The target is a chitinase from Streptomyces, an enzyme that breaks down chitin. The binding site is a mostly helical surface of aromatic and aliphatic side chains, with some polar and basic residues. All structures and outcomes described here are computed, not measured.

Target sequence: HAGFGRRSGETHQRRRWQSAPGRPYKAAGDALGLNLLGNPWLVQNDSAVAWKTALWYWNTQKGPGSMTGHNAMVTGAGFGHTIRSINGSLECDGRNPAQVQSRVTAYQRFVQILGTSAGGNLYC

Starting minibinder, 78 residues: MKKFDLERDGNYLYIYDPESGILFPIPVALLAILTDEDFDSAEEMAEDVYEELFGDPELLEEMRENPDDDDYRFIFEV

A model of the two together, with the target as the first chain:
């Protein structure tokens, strides 16, 4: 699970933003005004930094995909393109279909809670 | 105590912090990728995200007092 969890006083551990190798940390640090290349643990241990880094990535970076997560959703290209942007080189195209399914299931649940539609193209 | 207002447009969960006046548009798809939580309501989902963003009142106060600080610059402006 490449993600951020809630702060917890339980055994549940806060999820961590999984980074692509080195280059995204420098770009994220430059955008956020932090030395993330030298201090990568800030992304893992500070929930505000983790959220800011994830949102920066969502809005600006394609990763291994063809578009940003933001563009995938607002253009209707579909949730599957967001998975590809975040971790497609490890999960998409049959590489980890169980992980892809887990992400799709969570997305479908969340849109159901919000009373909206999941749209098409959910898988990668 | 109401910590936030919810607005839904199909793609975003909007978290309003009345003390700072800041509105945070959280992409629902990103939230689904980043958490393995189930929620009973939109309000519970928003509360969890709010606590992750502002989980310490001292941190929230520091963000309000230092809006240009490199640690608190909002990335929605990218």
């Amino acid at each position: 699970h490449a993600g951020f969890g809630r702060r917890s006083g339980e055994t549940h551990q806060r999820r961590r933003w999984q980074s692509a190798p080195g280059r995204p940390y420098k770009a994220a640090g430059d955008a956020l005004g932090l030395n993330l290349l030298g201090n990568p643990w800030l992304v893992q241990n500070d929930s505000a930094v983790a959220w800011k880094t994830a949102l920066w990535y969502w809005n600006t970076q394609k990763g291994p995909g063809s578009m940003t997560g933001h563009n995938a959703m607002v253009t209707g290209a579909g949730f599957g393109h967001t998975i590809r942007s975040i971790n497609g080189s490890l999960e998409c195209d049959g590489r980890n279909p169980a992980q892809v399914q887990s992400r799709v299931t969570a997305y479908q649940r969340f849109v159901q809670i919000l009373g909206t539609s999941a749209g098409g193209n959910l898988y990668c | 105590m109401k910590k936030f207002d919810l607005e839904r447009d199909g793609n975003y969960l909007y978290i309003y912090d009345p003390e700072s006046g800041i509105l945070f548009p959280i992409p629902v798809a990103l939230l689904a990728i980043l958490t393995d939580e189930d929620f009973d309501s939109a309000e519970e989902m928003a509360e969890d995200v709010y606590e992750e963003l502002f989980g310490d009142p001292e941190l929230l106060e520091e963000m309000r007092e230092n809006p240009d600080d490199d640690d608190y610059r909002f990335i929605f402006e990218v």

Each candidate mutates the binder and is compared with the parent, the best design so far.

## Candidate 1

What does Val78Ile, at the binder's C-terminus, do?

Result: Predicted binding is essentially unchanged, and the parent stays. Neither side chain makes lasting contact with the target.

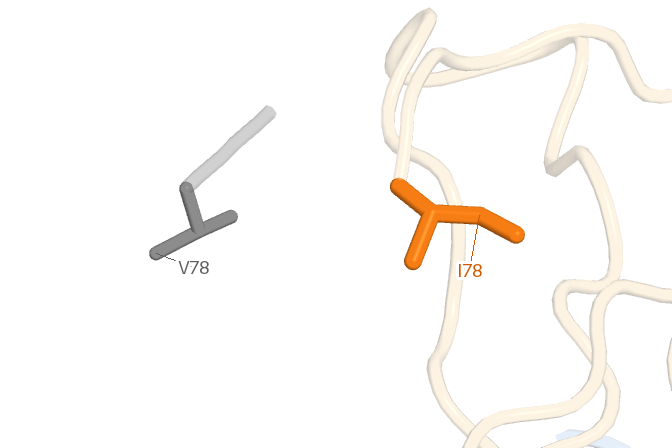
Val78Ile, with the old binder overlaid on the new pose, old side chain gray and new orange; target residues, blue elsewhere, are too distant to appear. In every panel, a dashed line is a polar contact in that particular model; the text counts only contacts that most of the models share.

## Candidate 2

How does Leu34Met, in helix 1, fare?

Result: It scores level with the parent and is not kept. Flexible methionine retains leucine's contacts with target Trp17 and Trp51 and also reaches Ala50 and Ala54, without evident benefit.

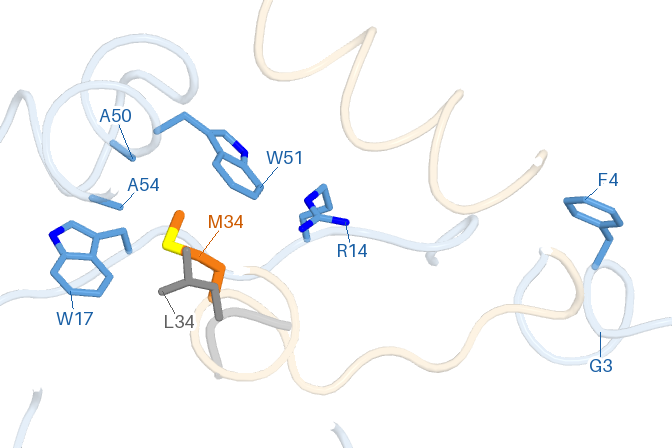
Leu34Met with target Trp17, Ala50, Trp51 and Ala54.

## Candidate 3

What follows from Leu30Glu in helix 1 and Asp36Gly in the next loop?

Result: Predicted binding is reduced, and no reliable pose emerges. Leu30 lies against target Ala54, Leu55 and Trp58, a nonpolar patch that probably disfavors a charge. Asp36 only grazes target Arg15, but either mutation could contribute.

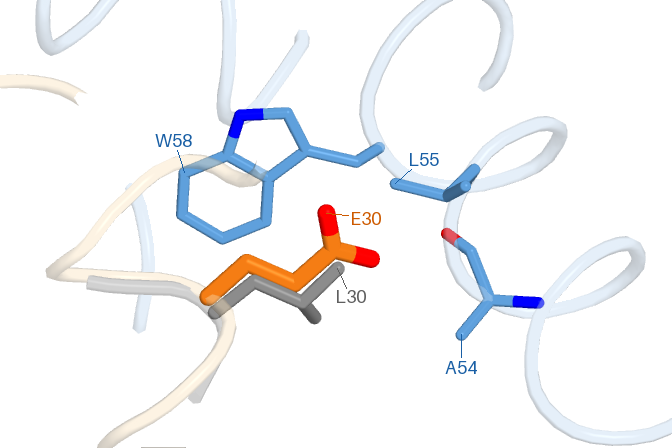
Leu30Glu with target Ala54, Leu55 and Trp58.

## Candidate 4

How do Pro27Phe in strand 3, Ala29Tyr in helix 1 and the loop mutation Asp56Tyr perform together?

Result: They score far below the parent, leaving the binder's placement uncertain. Pro27 rests on target Leu55 and Trp58, and Ala29 fits among target Trp58, Met73, Phe79 and Tyr107. Large rings may overfill these spaces. Asp56 has no stable contact to lose.

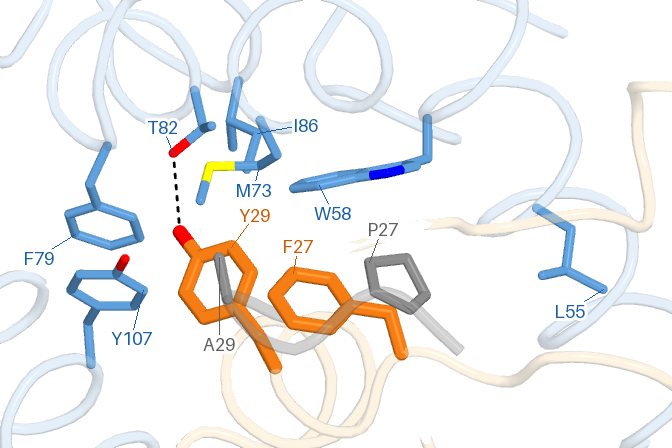
Ala29Tyr and Pro27Phe with target Leu55, Trp58, Met73, Phe79 and Tyr107.

## Candidate 5

What happens when Leu30Glu comes with the loop mutations Asp36Asn and Asp70Asn?

Result: The candidate scores below the parent. Glu30 keeps target Ala54 and Trp58 but loses Leu55, and binder Ile33 slips off target Trp58 and Thr82. Neither asparagine engages the target, so the charge at position 30 is a plausible, unproven cause.

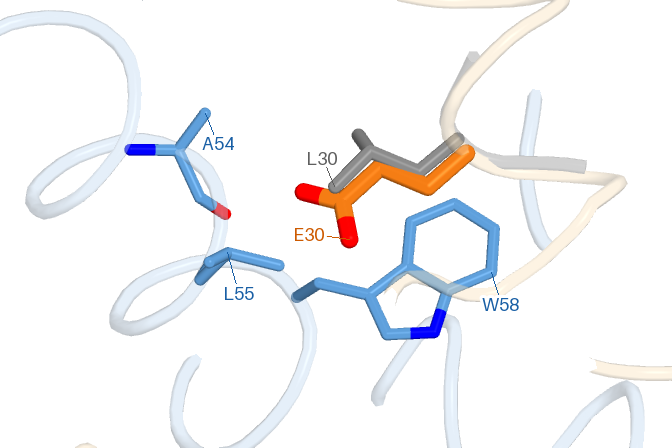
Leu30Glu beside target Ala54, Leu55 and Trp58.

## Candidate 6

What is the effect of three loop mutations, Asp36Phe, Phe39Gln and Asp71Gly?

Result: Predicted binding is greatly reduced, with no dependable pose. The ring of Phe39 meets target Phe110, and its backbone hydrogen-bonds to target Arg109. The aspartates make little or no contact, so losing that aromatic packing may matter, though it is not tested alone.

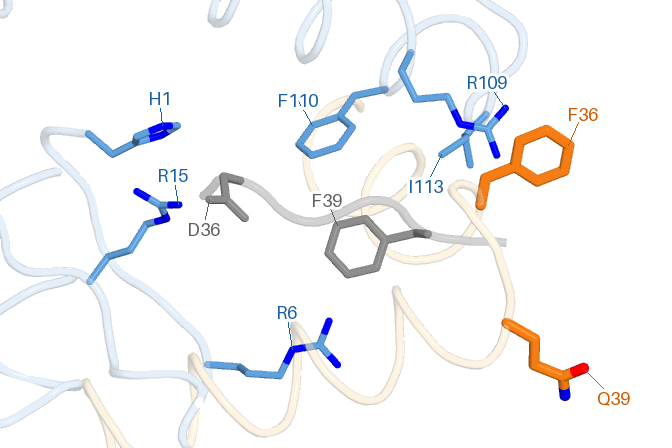
Asp36Phe and Phe39Gln overlaid on the parent's pose, with target Arg15, Arg109, Phe110 and Ile113.

## Candidate 7

Where does the loop mutation Asp71Glu place the design?

Result: It scores above the parent and is carried forward. Glutamate keeps the charge and adds reach, but neither residue holds a steady contact here. The pose shifts and binder Glu52 gains packing against target Ser47, which does not clearly explain the gain.

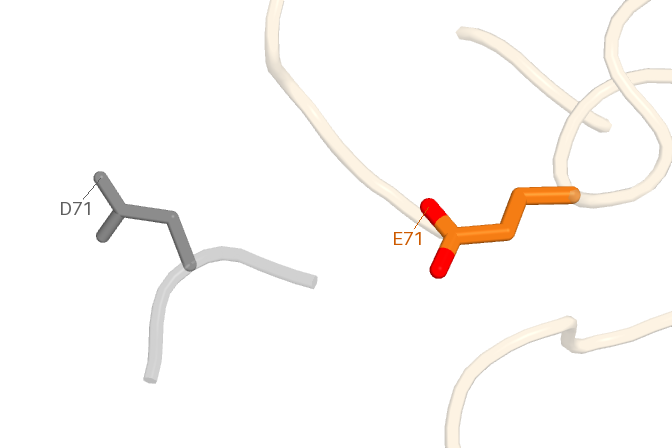
Asp71Glu, with the old binder overlaid on the new pose and no target residue near enough to draw.

## Candidate 8

Does Thr35Ser, just after helix 1, alter the prediction?

Result: Predicted binding is reduced. Serine still touches target Phe110, but binder Ala32 loses target Ala106. Threonine's methyl group may help seat the end of the helix.

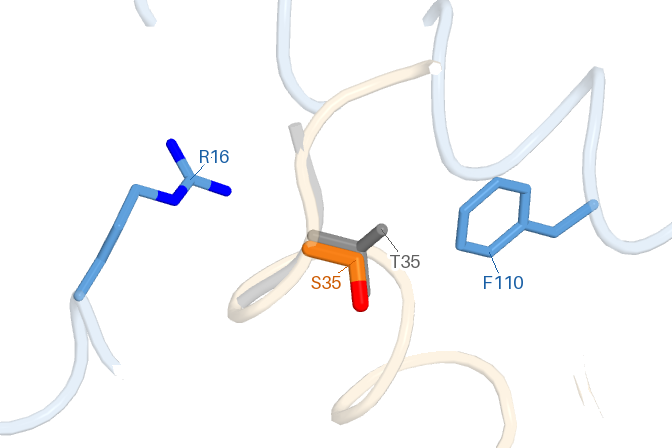
Thr35Ser with target Arg16 and Phe110.

## Candidate 9

How does helix 1 respond to Ala29Phe and Ile33Arg?

Result: The pair scores far below the parent and cannot be placed reliably. Ala29 occupies an aromatic pocket, while Ile33 lies against target Trp58, Phe79, Thr82 and Ile86, its backbone hydrogen-bonded to target Arg103. Crowding, a buried positive charge, or both could be responsible.

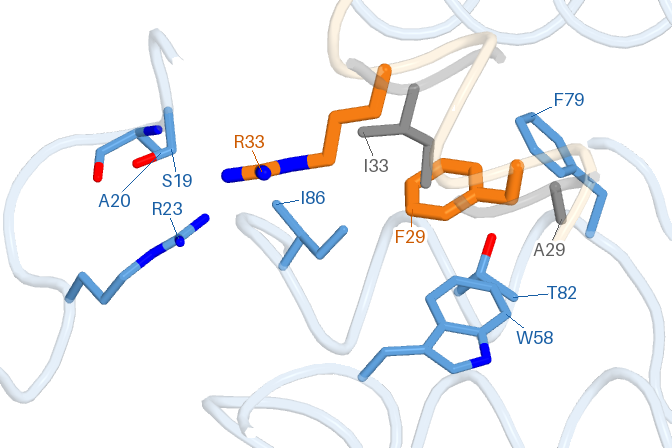
Ile33Arg and Ala29Phe with target Trp58, Phe79, Thr82 and Ile86.

## Candidate 10

What comes of Leu30Phe in helix 1, Asp38Asn in a loop and Glu52Asn in helix 2?

Result: Predicted binding is reduced. Phe30 keeps leucine's partners, but neutral Asn38 loses the salt bridge to target Arg109. Asn52 still touches target Trp51 while losing hydrogen bonds to it, Ser47 and Ala48. These polar losses may outweigh a new bridge from binder Asp40 to target Arg109.

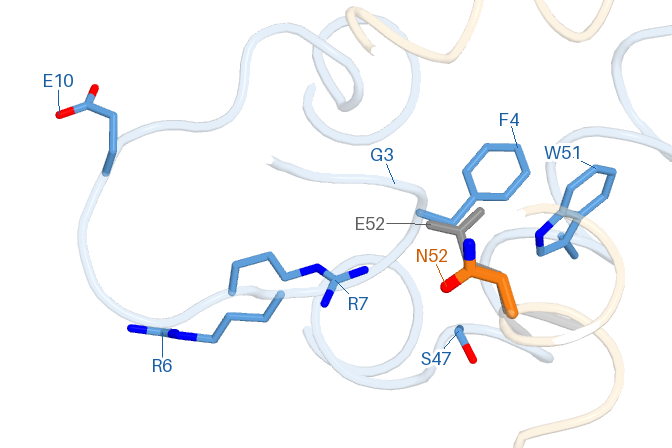
Glu52Asn with target Arg6, Ser47 and Trp51.

## Candidate 11

How do Asp48Glu and Glu52Thr, both in helix 2, compare with the parent?

Result: They score below it. The longer Glu48 reaches target Arg6 to form a salt bridge, but Thr52 keeps only the packing against target Trp51. Beta-branched threonine may disturb the helix and its backbone hydrogen bonds to the target.

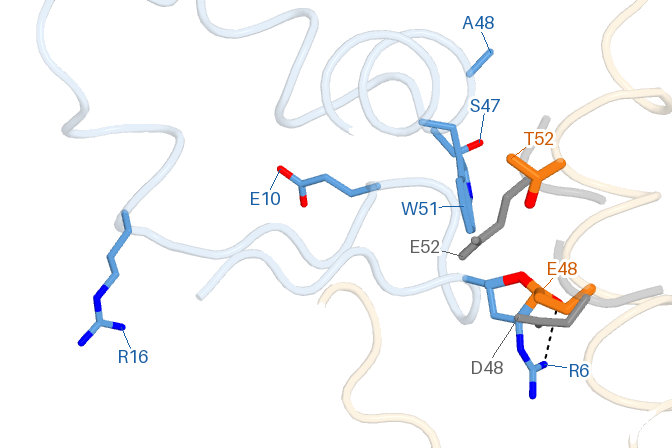
Glu52Thr and Asp48Glu with target Arg6, Ser47, Ala48 and Trp51.

## Candidate 12

What do the loop mutations Asn11Ser, Thr35Gln and Asp38Trp produce?

Result: Predicted binding is reduced. Position 11 loses its hydrogen bond to target Thr116, position 35 trades target Phe110 for a hydrogen bond to Arg16, and uncharged Trp38 gives up the bridge to target Arg109. Any of these could contribute.

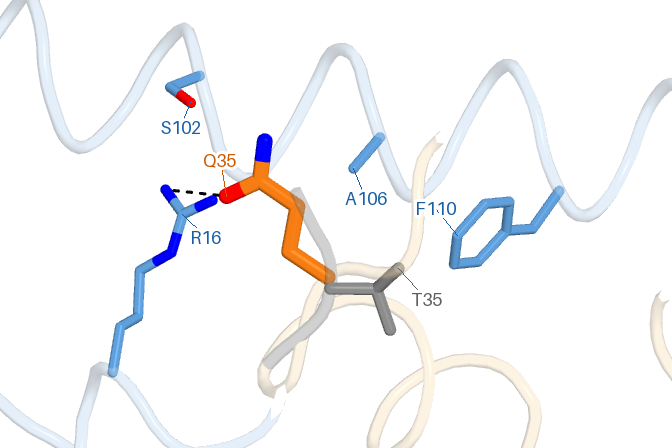
Thr35Gln with target Arg16, Ala106 and Phe110.

## Candidate 13

What about Asp9Ser in strand 1, Leu34Ile in helix 1 and Asp36Arg in the adjoining loop?

Result: The candidate roughly ties with the parent, which stays. Ile34 preserves nonpolar contact with target Trp17 and Trp51, and position 9 remains off the interface. New contacts from Ile34 and Arg36 along target Arg14 to Arg16 bring no net gain.

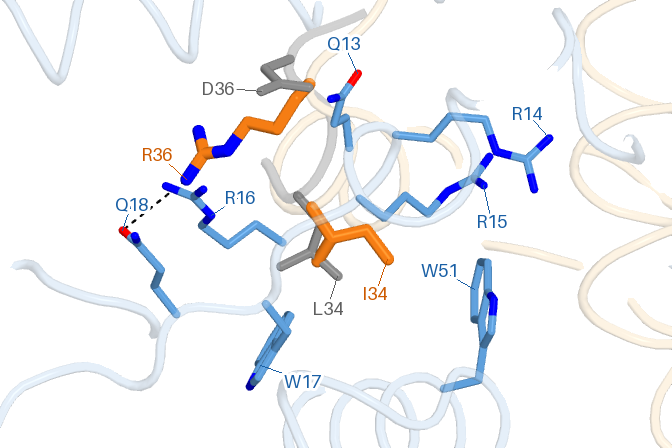
Leu34Ile and Asp36Arg with target Arg14, Arg15, Arg16, Trp17 and Trp51.

## Candidate 14

How does Pro27Leu, just before helix 1, fare alone?

Result: Predicted binding drops sharply, and no trustworthy pose remains. Leucine is also nonpolar, so proline's compact shape against target Leu55 and Trp58, or its rigid backbone, probably matters.

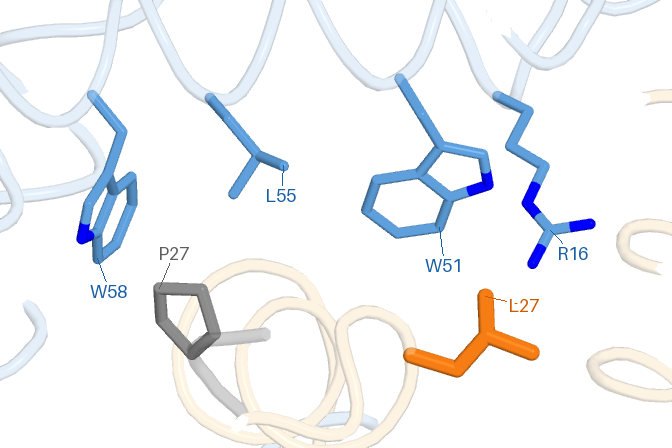
Pro27Leu overlaid on the parent's pose, with target Trp51, Leu55 and Trp58.

## Candidate 15

What does the loop mutation Asp36Gly do by itself?

Result: It scores below the parent. Neither residue has a lasting target contact, though binder Glu52 loses its backbone hydrogen bond to target Ser47. Since arginine is tolerated here in candidate 13, glycine's flexibility is a likelier cause than the lost charge.

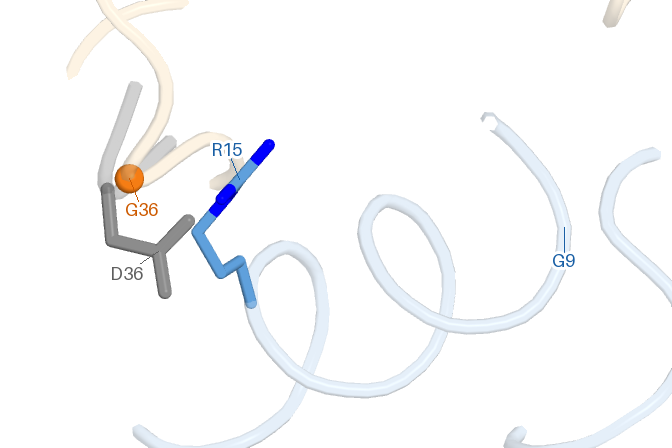
Asp36Gly with target Gly9 and Arg15.

## Candidate 16

What happens with Glu52Gly in helix 2?

Result: Predicted binding is about the same, and the parent is retained. Contact with target Trp51 disappears, but backbone hydrogen bonds to target Ser47 and Ala48 survive. The Asn52 and Thr52 candidates lose these bonds, which may help explain the difference.

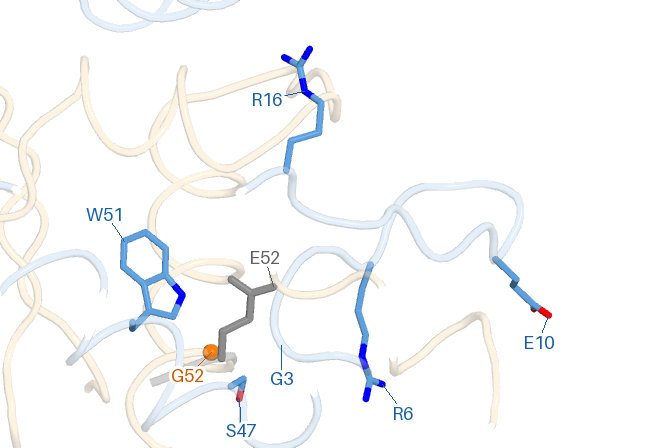
Glu52Gly with target Ser47 and Trp51.

## Candidate 17

How does Ile26Leu in strand 3 combine with Asp48Asn and Glu52Asp in helix 2?

Result: Predicted binding is improved, and this becomes the parent. Asp52 lacks the backbone hydrogen bonds but keeps packing against target Ser47 and Trp51 and the hydrogen bond to Trp51. Its new salt bridge to target Arg15 may compensate. Leu26 only brushes target Trp51, where isoleucine meets both Trp51 and Leu55, and Asn48 grazes target Arg15. No single mutation can be credited.

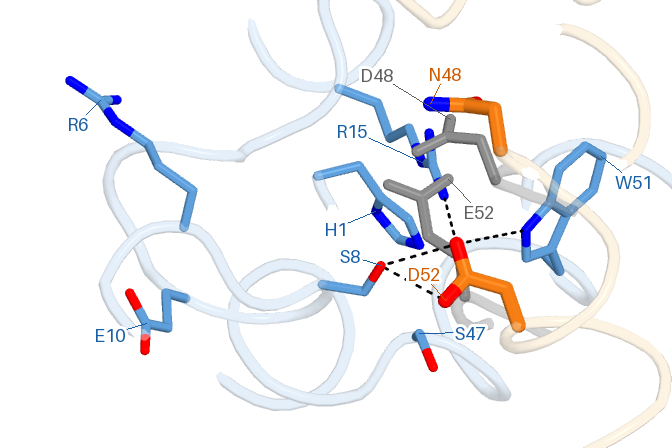
Glu52Asp and Asp48Asn with target Arg15, Ser47 and Trp51.

## Candidate 18

What results from Glu51Asp in helix 2 and Pro57Lys in helix 3?

Result: The pair scores above the parent and is kept. Neither position steadily contacts the target before or after, so the cause is unclear. Elsewhere, binder Pro27 and Leu30 gain target Leu55 and binder Ile33 gains target Ile83, while losses include the bridge from binder Glu62 to target Lys52.

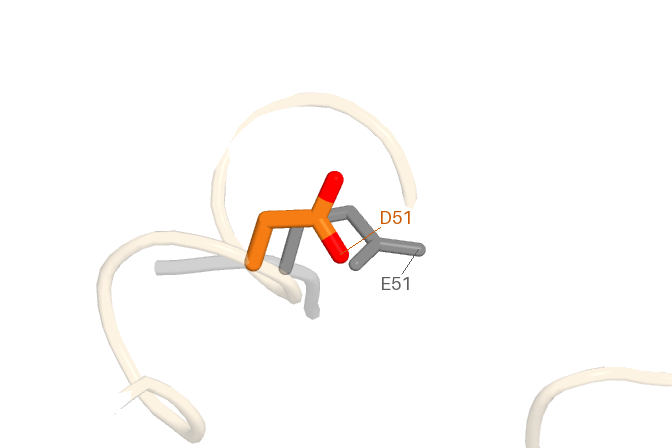
Glu51Asp, with no target residue near enough to draw.

## The design and its target

Candidate 18 is the best overall and scores far above the start. It carries Ile26Leu, Asp48Asn, Glu51Asp, Glu52Asp, Pro57Lys and Asp71Glu.

Final sequence: MKKFDLERDGNYLYIYDPESGILFPLPVALLAILTDEDFDSAEEMAENVYDDLFGDKELLEEMRENPDDDEYRFIFEV

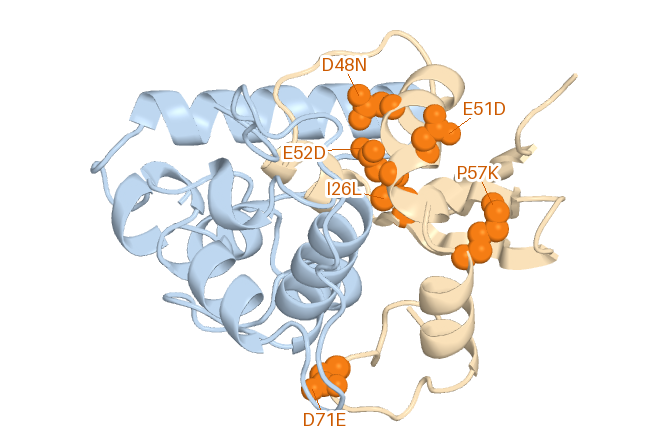
The final complex, target pale blue and binder pale orange, with side chains that differ from the start as orange spheres.

The predictions favor a closely fitted nonpolar core around helix 1: rigid Pro27 and aliphatic Leu30 against target Leu55 and Trp58, small Ala29 in the aromatic pocket, and Ile33 against target Phe79 and Ile86. Binder position 34 accepts several nonpolar side chains. In the following loop, they favor Thr35 and aromatic Phe39 against target Phe110, and acidic Asp38 facing target Arg109.

Toward the edge, the best model places binder Asp52 beside target Ser47 and Trp51, although glycine is tolerated there. Glutamate is preferred to aspartate at binder position 71, which in the final model touches target Pro24 and Trp56.

Single mutations argue against leucine at binder position 27, serine at 35 and glycine at 36. Combined mutations argue, less certainly, against bulk at 29, charge at 30 or 33, and loss of the acid at 38 or the ring at 39.